Interviewer: The target is peptidyl-tRNA hydrolase from Pseudoclavibacter: MSTAETPLTAPRCACAPTAPASNTATTSHVPGLPHPHDEVDPLALVIVVNGAKTPEGRLQAGAEDLYDAVARAITAMLHDARPECIARVRAWTDDRIRKIVKRARNRAWRQIDALALPHVTVTVGSATVAVFAPLRPSEYPPVLRSAQVAGLQADATGRPPHPDAITVHVNDALHMSTGKTIAQLGHAVQIFGDECPVEAAAWIAAGCAVNVVPGIPTGPLAVRIEDAGFTEVPPGSLTAAISL

The starting binder is: MPWVPPAKKLSKEVMNDIIKILVFIVMSPDLVSKGKALEPGKPLIFEKTVEGRLYKVTVYNEGEVYIRIELIKE

Backbone model:
Amino acid sequence: MSTAETPLTAPRCACAPTAPASNTATTSHVPGLPHPHDEVDPLALVIVVNGAKTPEGRLQAGAEDLYDAVARAITAMLHDARPECIARVRAWTDDRIRKIVKRARNRAWRQIDALALPHVTVTVGSATVAVFAPLRPSEYPPVLRSAQVAGLQADATGRPPHPDAITVHVNDALHMSTGKTIAQLGHAVQIFGDECPVEAAAWIAAGCAVNVVPGIPTGPLAVRIEDAGFTEVPPGSLTAAISL
Amino acid sequence: MPWVPPAKKLSKEVMNDIIKILVFIVMSPDLVSKGKALEPGKPLIFEKTVEGRLYKVTVYNEGEVYIRIELIKE
Repeated sequence: MSTAETPLTAPRCACAPTAPASNTATTSHVPGLPHPHDEVDPLALVIVVNGAKTPEGRLQAGAEDLYDAVARAITAMLHDARPECIARVRAWTDDRIRKIVKRARNRAWRQIDALALPHVTVTVGSATVAVFAPLRPSEYPPVLRSAQVAGLQADATGRPPHPDAITVHVNDALHMSTGKTIAQLGHAVQIFGDECPVEAAAWIAAGCAVNVVPGIPTGPLAVRIEDAGFTEVPPGSLTAAISL
Repeated sequence: MPWVPPAKKLSKEVMNDIIKILVFIVMSPDLVSKGKALEPGKPLIFEKTVEGRLYKVTVYNEGEVYIRIELIKE
């Protein structure tokens, strides 16, 4: 039995560039400044999920609707033609490419969605998501700063995937929360757009639908996503992948 | 809304612009509604500038709504 060949597309981590050992002029660095992983005021793509609850106390957004809304909202922000969005996305792409998933409901949601800071808001079925042009924490208005990061749990509803969906495989051995899954979905669709622009254009025109499934298959994949910074896994571990 | 790809291969910069134009269209409910209401043979044609490049955008309905994007000036 022969050894499997290297996949057609080598995975790239969407995280920031490697340590500053490159050709850049970084020799003026002052001793005692924070290490890159300890950065002050780090630029991030801020994703806010509407945390409205059912009467039973569960998240109103079903998982399938939520992932479609996230994929569409992230894609729309990353390719937003507004000059401020272009500038912020470019700065973010040249940095660590951090994603932060927050939740807000009721009045806090309405206040966040009414902010003047550039954002897109998408509703798919039961799910509503806002994605802001990349922000530093020093720029957060109070309602955005106070929005919760943890506690997001979306239930699968059994809704069948849309026929034009791309399949996003997530590594279920990592037992990732809904919020971490959203961040990995964001990495996956970003890399898909970067590496497969013709396929991504058709996918965008069809509505950015995704089918998020547990388990990364061993066969060929269009996109591979490795985690270079998760504390729960070794560097280089696959956290997500895309098949078409 | 199917996108009609161009006949020849495009540079990465132009392809990135085309994606921005597609996002603009699909995220504009008014444009989506207008596209669906178009009669066959009566397209909606407009221009869009992205990163200093000018594009002609054609939205037409031939049973389904289609989008064609052509670079016309750099």

Designer: Every structure and change in binding here is predicted, not measured.

Interviewer: Binder Met15 rests against target Pro197 and Val198, and binder Leu22 against target Ala201. True or false: swapping methionine 15 to glutamine and leucine 22 to methionine strengthens binding.

Designer: False; predicted binding gets far weaker, with no reliable placement on the target. Lost hydrophobic packing may be why, though the swaps can't be separated. The starting design remains our template.

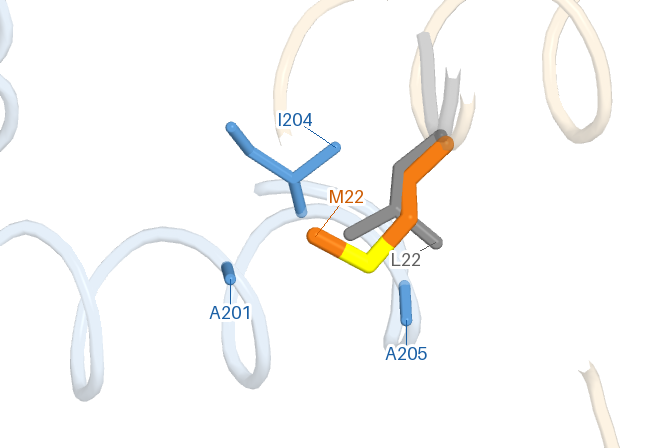
Leucine 22 to methionine, overlaid on the template's pose near target Ala201, Ile204 and Ala205, with the old side chain gray, the new orange and the target's residues blue. Only one of the repeated predictions is pictured each time, with dashes for its possible hydrogen bonds; the text goes by what most predictions agree on, which may be fewer bonds.

Interviewer: If we swap only methionine 15 to lysine, beside target Pro197 and Val198, is the binder stronger or weaker?

Designer: Much weaker, by prediction, and its position becomes uncertain. That nonpolar patch probably offers a charged tip nothing in return for shedding water.

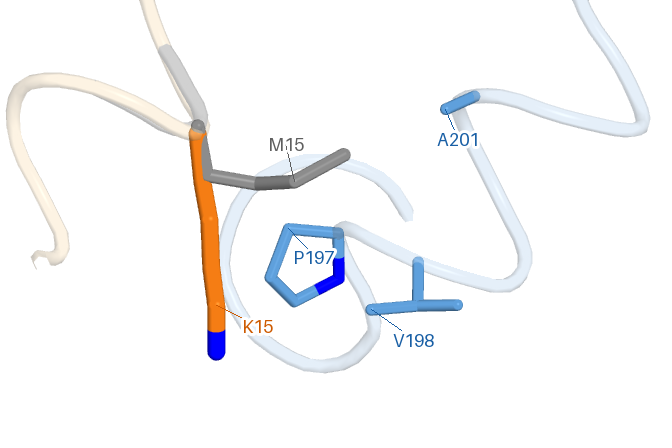
Methionine 15 to lysine, overlaid on the template's pose near target Pro197 and Val198.

Interviewer: Binder Lys20, on the first helix, touches target His79 and Ile86. With lysine 20 to arginine, is binding tightened or loosened?

Designer: Tightened, by the look of the prediction. The binder shifts, and arginine also reaches target Ala81, which may outweigh approaching the target's like-charged Arg90. This becomes the template.

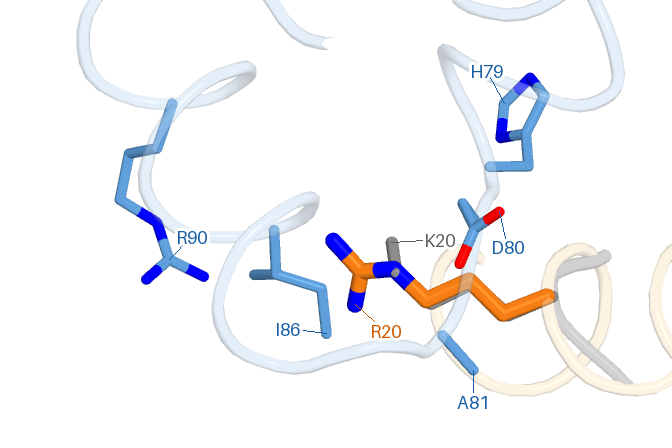
Lysine 20 to arginine near target His79, Ala81, Ile86 and Arg90.

Interviewer: Take that arginine 20 to lysine, plus leucine 22 to lysine over target Ala201. Is this design a weaker or stronger partner?

Designer: Far weaker as modelled, with no dependable bound arrangement. Lys20 merely restores the starting residue, so the likely culprit is Lys22, placing a charge against nonpolar alanine.

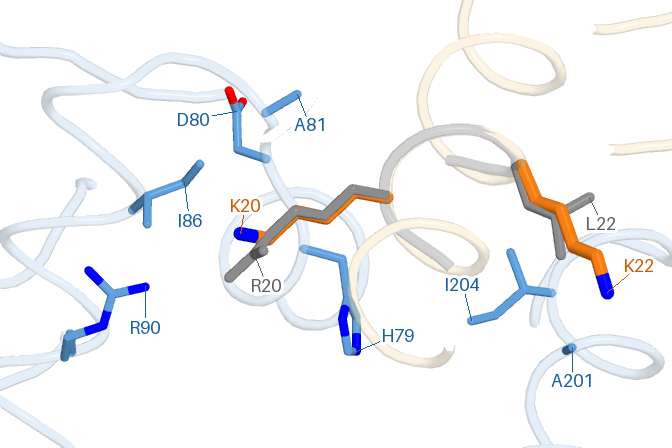
Arginine 20 to lysine and leucine 22 to lysine, overlaid on the template's pose near target His79, Ile86 and Ala201.

Interviewer: Binder Met27 contacts target Arg72 and Ala76; the binder's loop residue Glu51 touches target Ile86 and salt-bridges Arg90. Could methionine 27 to tyrosine with glutamate 51 to threonine weaken the interaction?

Designer: Yes, it is predicted to weaken greatly, leaving the contacts uncertain. Threonine can't form that salt bridge, and a rigid ring may not fit where methionine bends. Either could be responsible.

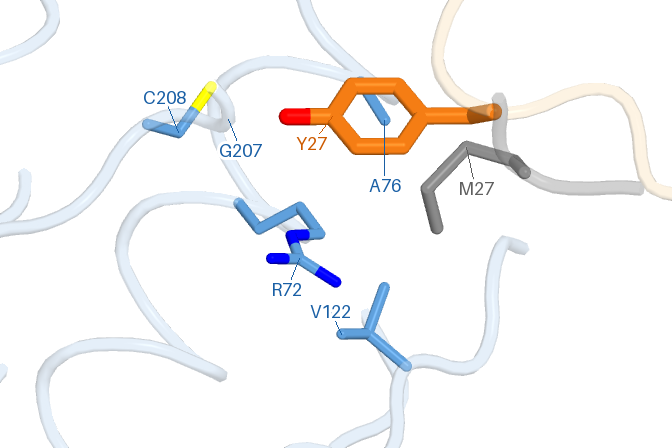
Methionine 27 to tyrosine near target Arg72, Ala76 and Val122.

Interviewer: Val26, on the binder's first helix, touches target Ala205, and its backbone hydrogen-bonds to target Arg72. Tell me whether valine 26 to isoleucine affects binding.

Designer: It seems to: predicted binding weakens. Ile26 trades those contacts for target Ile204, the binder moves, and its Met1 loses a backbone hydrogen bond with target Ala205. Perhaps the extra carbon crowds a snug site.

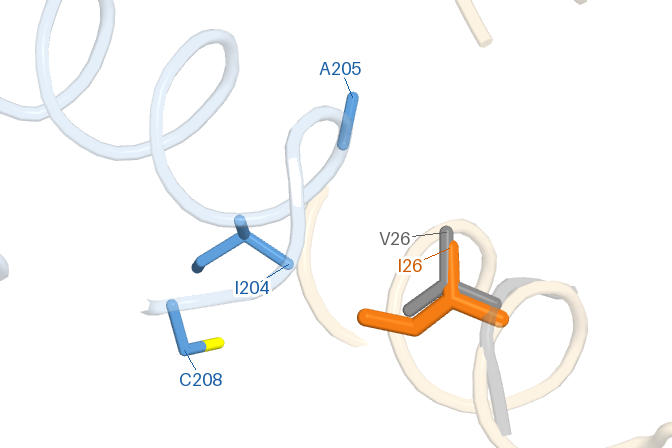
Valine 26 to isoleucine near target Ile204, Ala205 and Cys208.

Interviewer: Binder Ile19 meets target His79 and Pro197, while binder Arg20 meets target His79, Ala81 and Ile86. True or false: isoleucine 19 to methionine with arginine 20 to lysine strengthens binding.

Designer: True, computed binding improves, and this becomes the template. Met19 keeps isoleucine's contacts and adds target Ala201 and Ile204, while Lys20 gives up target Ala81. Binder Lys12 gains a hydrogen bond to the backbone of target Asp194, and binder Met15 regains target Val198. Only Met19 differs from the start, so its longer, flexible chain probably fills this hydrophobic site better.

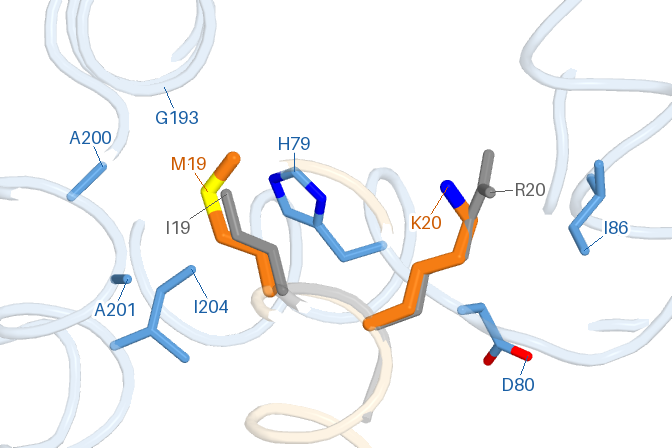
Isoleucine 19 to methionine and arginine 20 to lysine near target His79, Ile86, Ala201 and Ile204.

Interviewer: If we swap methionine 19 to lysine amid those contacts, would you call the binder stronger or weaker?

Designer: Far weaker, by prediction, with no convincing fit. Lysine has similar reach, so burying its charge is the likely problem.

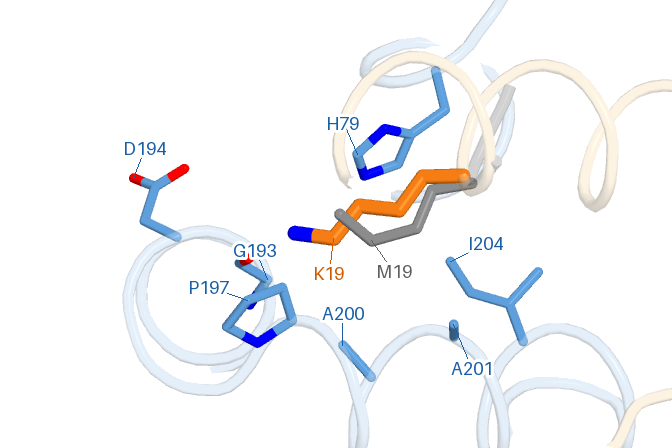
Methionine 19 to lysine, overlaid on the template's pose near target His79, Pro197, Ala201 and Ile204.

Interviewer: Binder Met15 and Met19 both lean on target Pro197. With methionine 15 to arginine and methionine 19 to asparagine, is binding tightened or loosened?

Designer: Greatly loosened in the prediction, and no clear complex emerges. I can't divide the blame, but both put polar groups on a largely nonpolar surface.

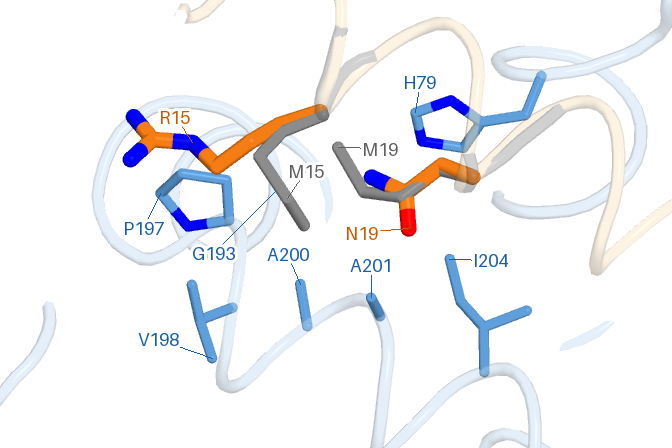
Methionine 15 to arginine and methionine 19 to asparagine, overlaid on the template's pose near target His79, Pro197 and Val198.

Interviewer: Binder Leu22 covers target Ala201 and Ala205; binder Val23 covers target Ala76 and His79. Is the design with leucine 22 to valine and valine 23 to phenylalanine a weaker or stronger partner?

Designer: Much weaker, it appears from the prediction, with no trustworthy contacts. Valine may fall short and suits helices less well, while phenylalanine may be too bulky. Neither swap is isolated.

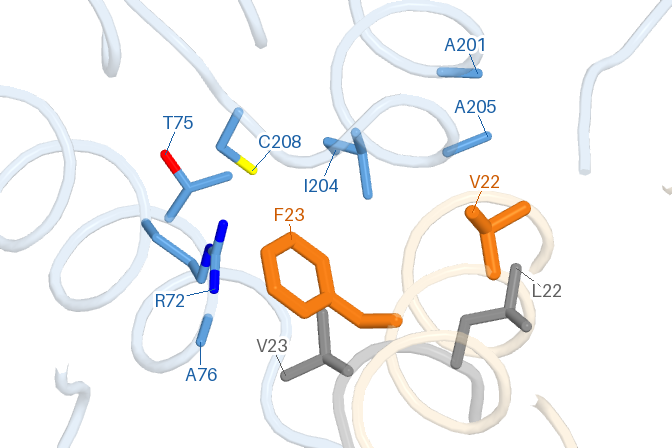
Leucine 22 to valine and valine 23 to phenylalanine near target Ala76, Ala201 and Ile204.

Interviewer: Met1, in the binder's opening loop, shares a backbone hydrogen bond with target Ala205. Could methionine 1 to isoleucine weaken the interaction?

Designer: Yes, it is expected to. The hydrogen bond survives, though, so the contacts don't explain the loss.

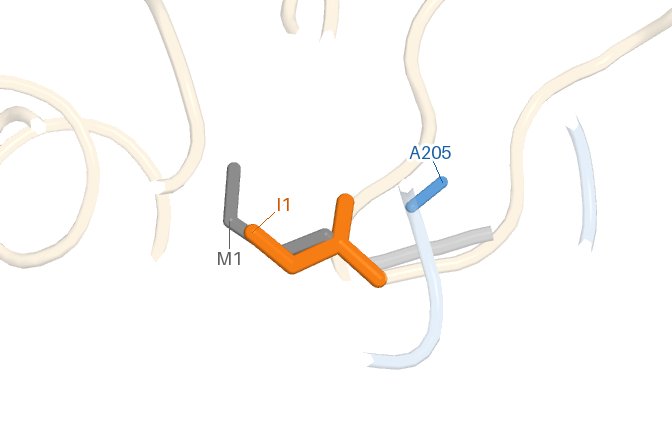
Methionine 1 to isoleucine near target Ala205.

Interviewer: Pro2 and Ala7, in that loop, make no lasting target contact. Tell me whether proline 2 to lysine with alanine 7 to lysine affects binding.

Designer: It seems to: modelled binding improves, and both join the template. Lys2 only grazes target Ala205 and Lys7 finds no stable partner, so neither the reason nor the responsible swap is clear.

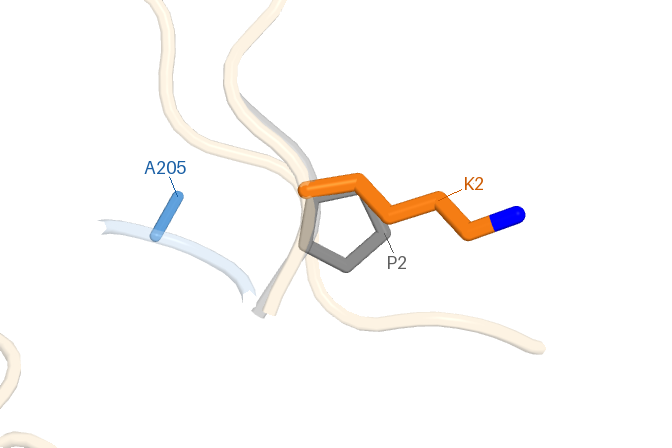
Proline 2 to lysine near target Ala205.

Interviewer: Binder Lys20 now touches target His79, Ala81 and Ile86; Asn16, on the same binder helix, has no regular partner. True or false: asparagine 16 to aspartate with lysine 20 to arginine strengthens binding.

Designer: False; predicted binding is essentially unchanged, so the template stays. Asp16 remains unengaged, and Arg20 keeps lysine's contacts while nearing target Arg90. Binder Met1 gains a backbone hydrogen bond with target Ala206, perhaps offsetting the one binder Lys12 loses with target Asp194.

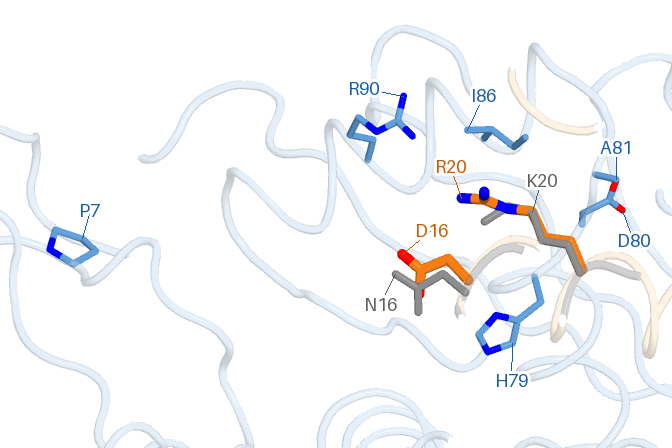
Asparagine 16 to aspartate and lysine 20 to arginine near target His79, Ala81, Ile86 and Arg90.

Interviewer: Ser33, on the binder's second helix, has no consistent target contact. If serine 33 to lysine accompanies that same lysine 20 to arginine swap, is the binder stronger or weaker?

Designer: Neither; it is computed to be comparable, and isn't kept. Lys33 gains no contact, and Arg20 again nears target Arg90. This template's Lys20 already reaches target Ala81, so arginine may have little to add.

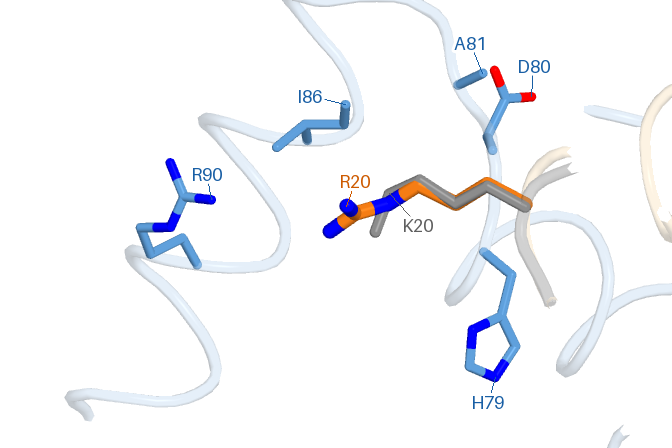
Lysine 20 to arginine near target His79, Ala81, Ile86 and Arg90.

Interviewer: Binder Lys20 and Glu51 share target Ile86, and Glu51 pairs with target Arg90. With lysine 20 to phenylalanine and glutamate 51 to tryptophan, is binding tightened or loosened?

Designer: Sharply loosened, as modelled. Phe20 retains only target Ala81, and Trp51 only target Ile86. The salt bridge disappears, as does binder Lys12's hydrogen bond. Any of these losses could contribute.

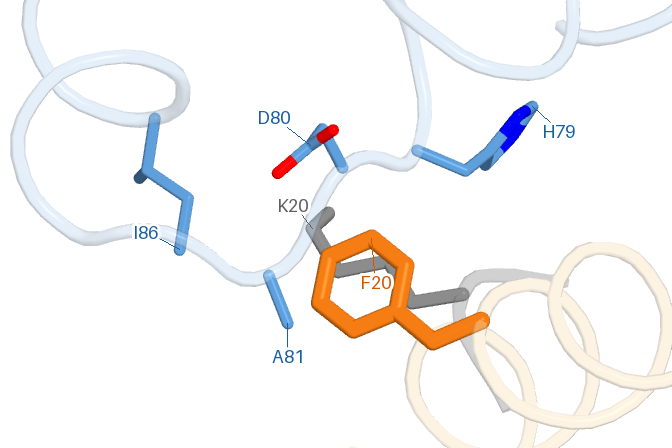
Lysine 20 to phenylalanine near target His79, Ala81 and Ile86.

Interviewer: Binder Lys2 just brushes target Ala205. Is the lysine 2 to arginine design a weaker or stronger partner?

Designer: Apparently neither, by prediction. Arg2 forms a salt bridge with target Asp164, but such a pair on a loop may gain little in competition with water. The template stays.

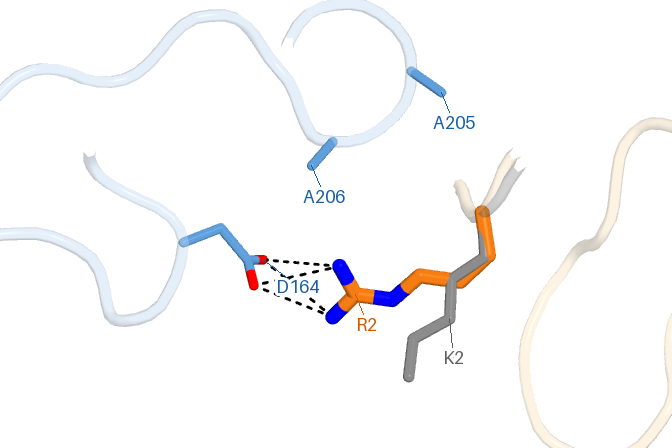
Lysine 2 to arginine near target Asp164, Ala205 and Ala206.

Interviewer: Which design ranks best overall?

Designer: The one carrying proline 2 to lysine, alanine 7 to lysine and isoleucine 19 to methionine. It is predicted to bind far better than the start, with a confidently modelled interface.

Its sequence is: MKWVPPKKKLSKEVMNDIMKILVFIVMSPDLVSKGKALEPGKPLIFEKTVEGRLYKVTVYNEGEVYIRIELIKE

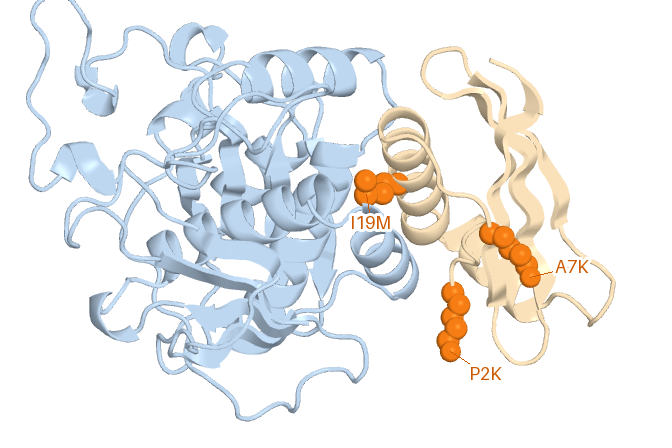
The whole final complex, with the target pale blue, the binder pale orange and side chains that differ from the start as orange spheres.

Interviewer: What does this target want from a binder?

Designer: The predictions favor a helix with a hydrophobic face. Binder Met15, Met19 and Leu22, joined by Trp3 from the loop, cover the target from Pro197 to Ile204, with flexible methionine preferred at 19. The binder's compact Val23 and Val26, together with Met27, extend that face toward target Arg72 and Ala76.

Around it, they favor binder lysine or arginine at 20 against target His79 and Ile86, and glutamate at 51 opposite target Arg90. Binder Met1 and Lys12 add hydrogen bonds, and the lysines at 2 and 7 are favored as a pair.

They disfavor lysine at binder positions 15, 19 or 22, and extra bulk at 26. Designs with other polar residues at 15 or 19, or aromatic rings at 20, 23, 27 or 51, also fare poorly, though that evidence comes only from paired swaps.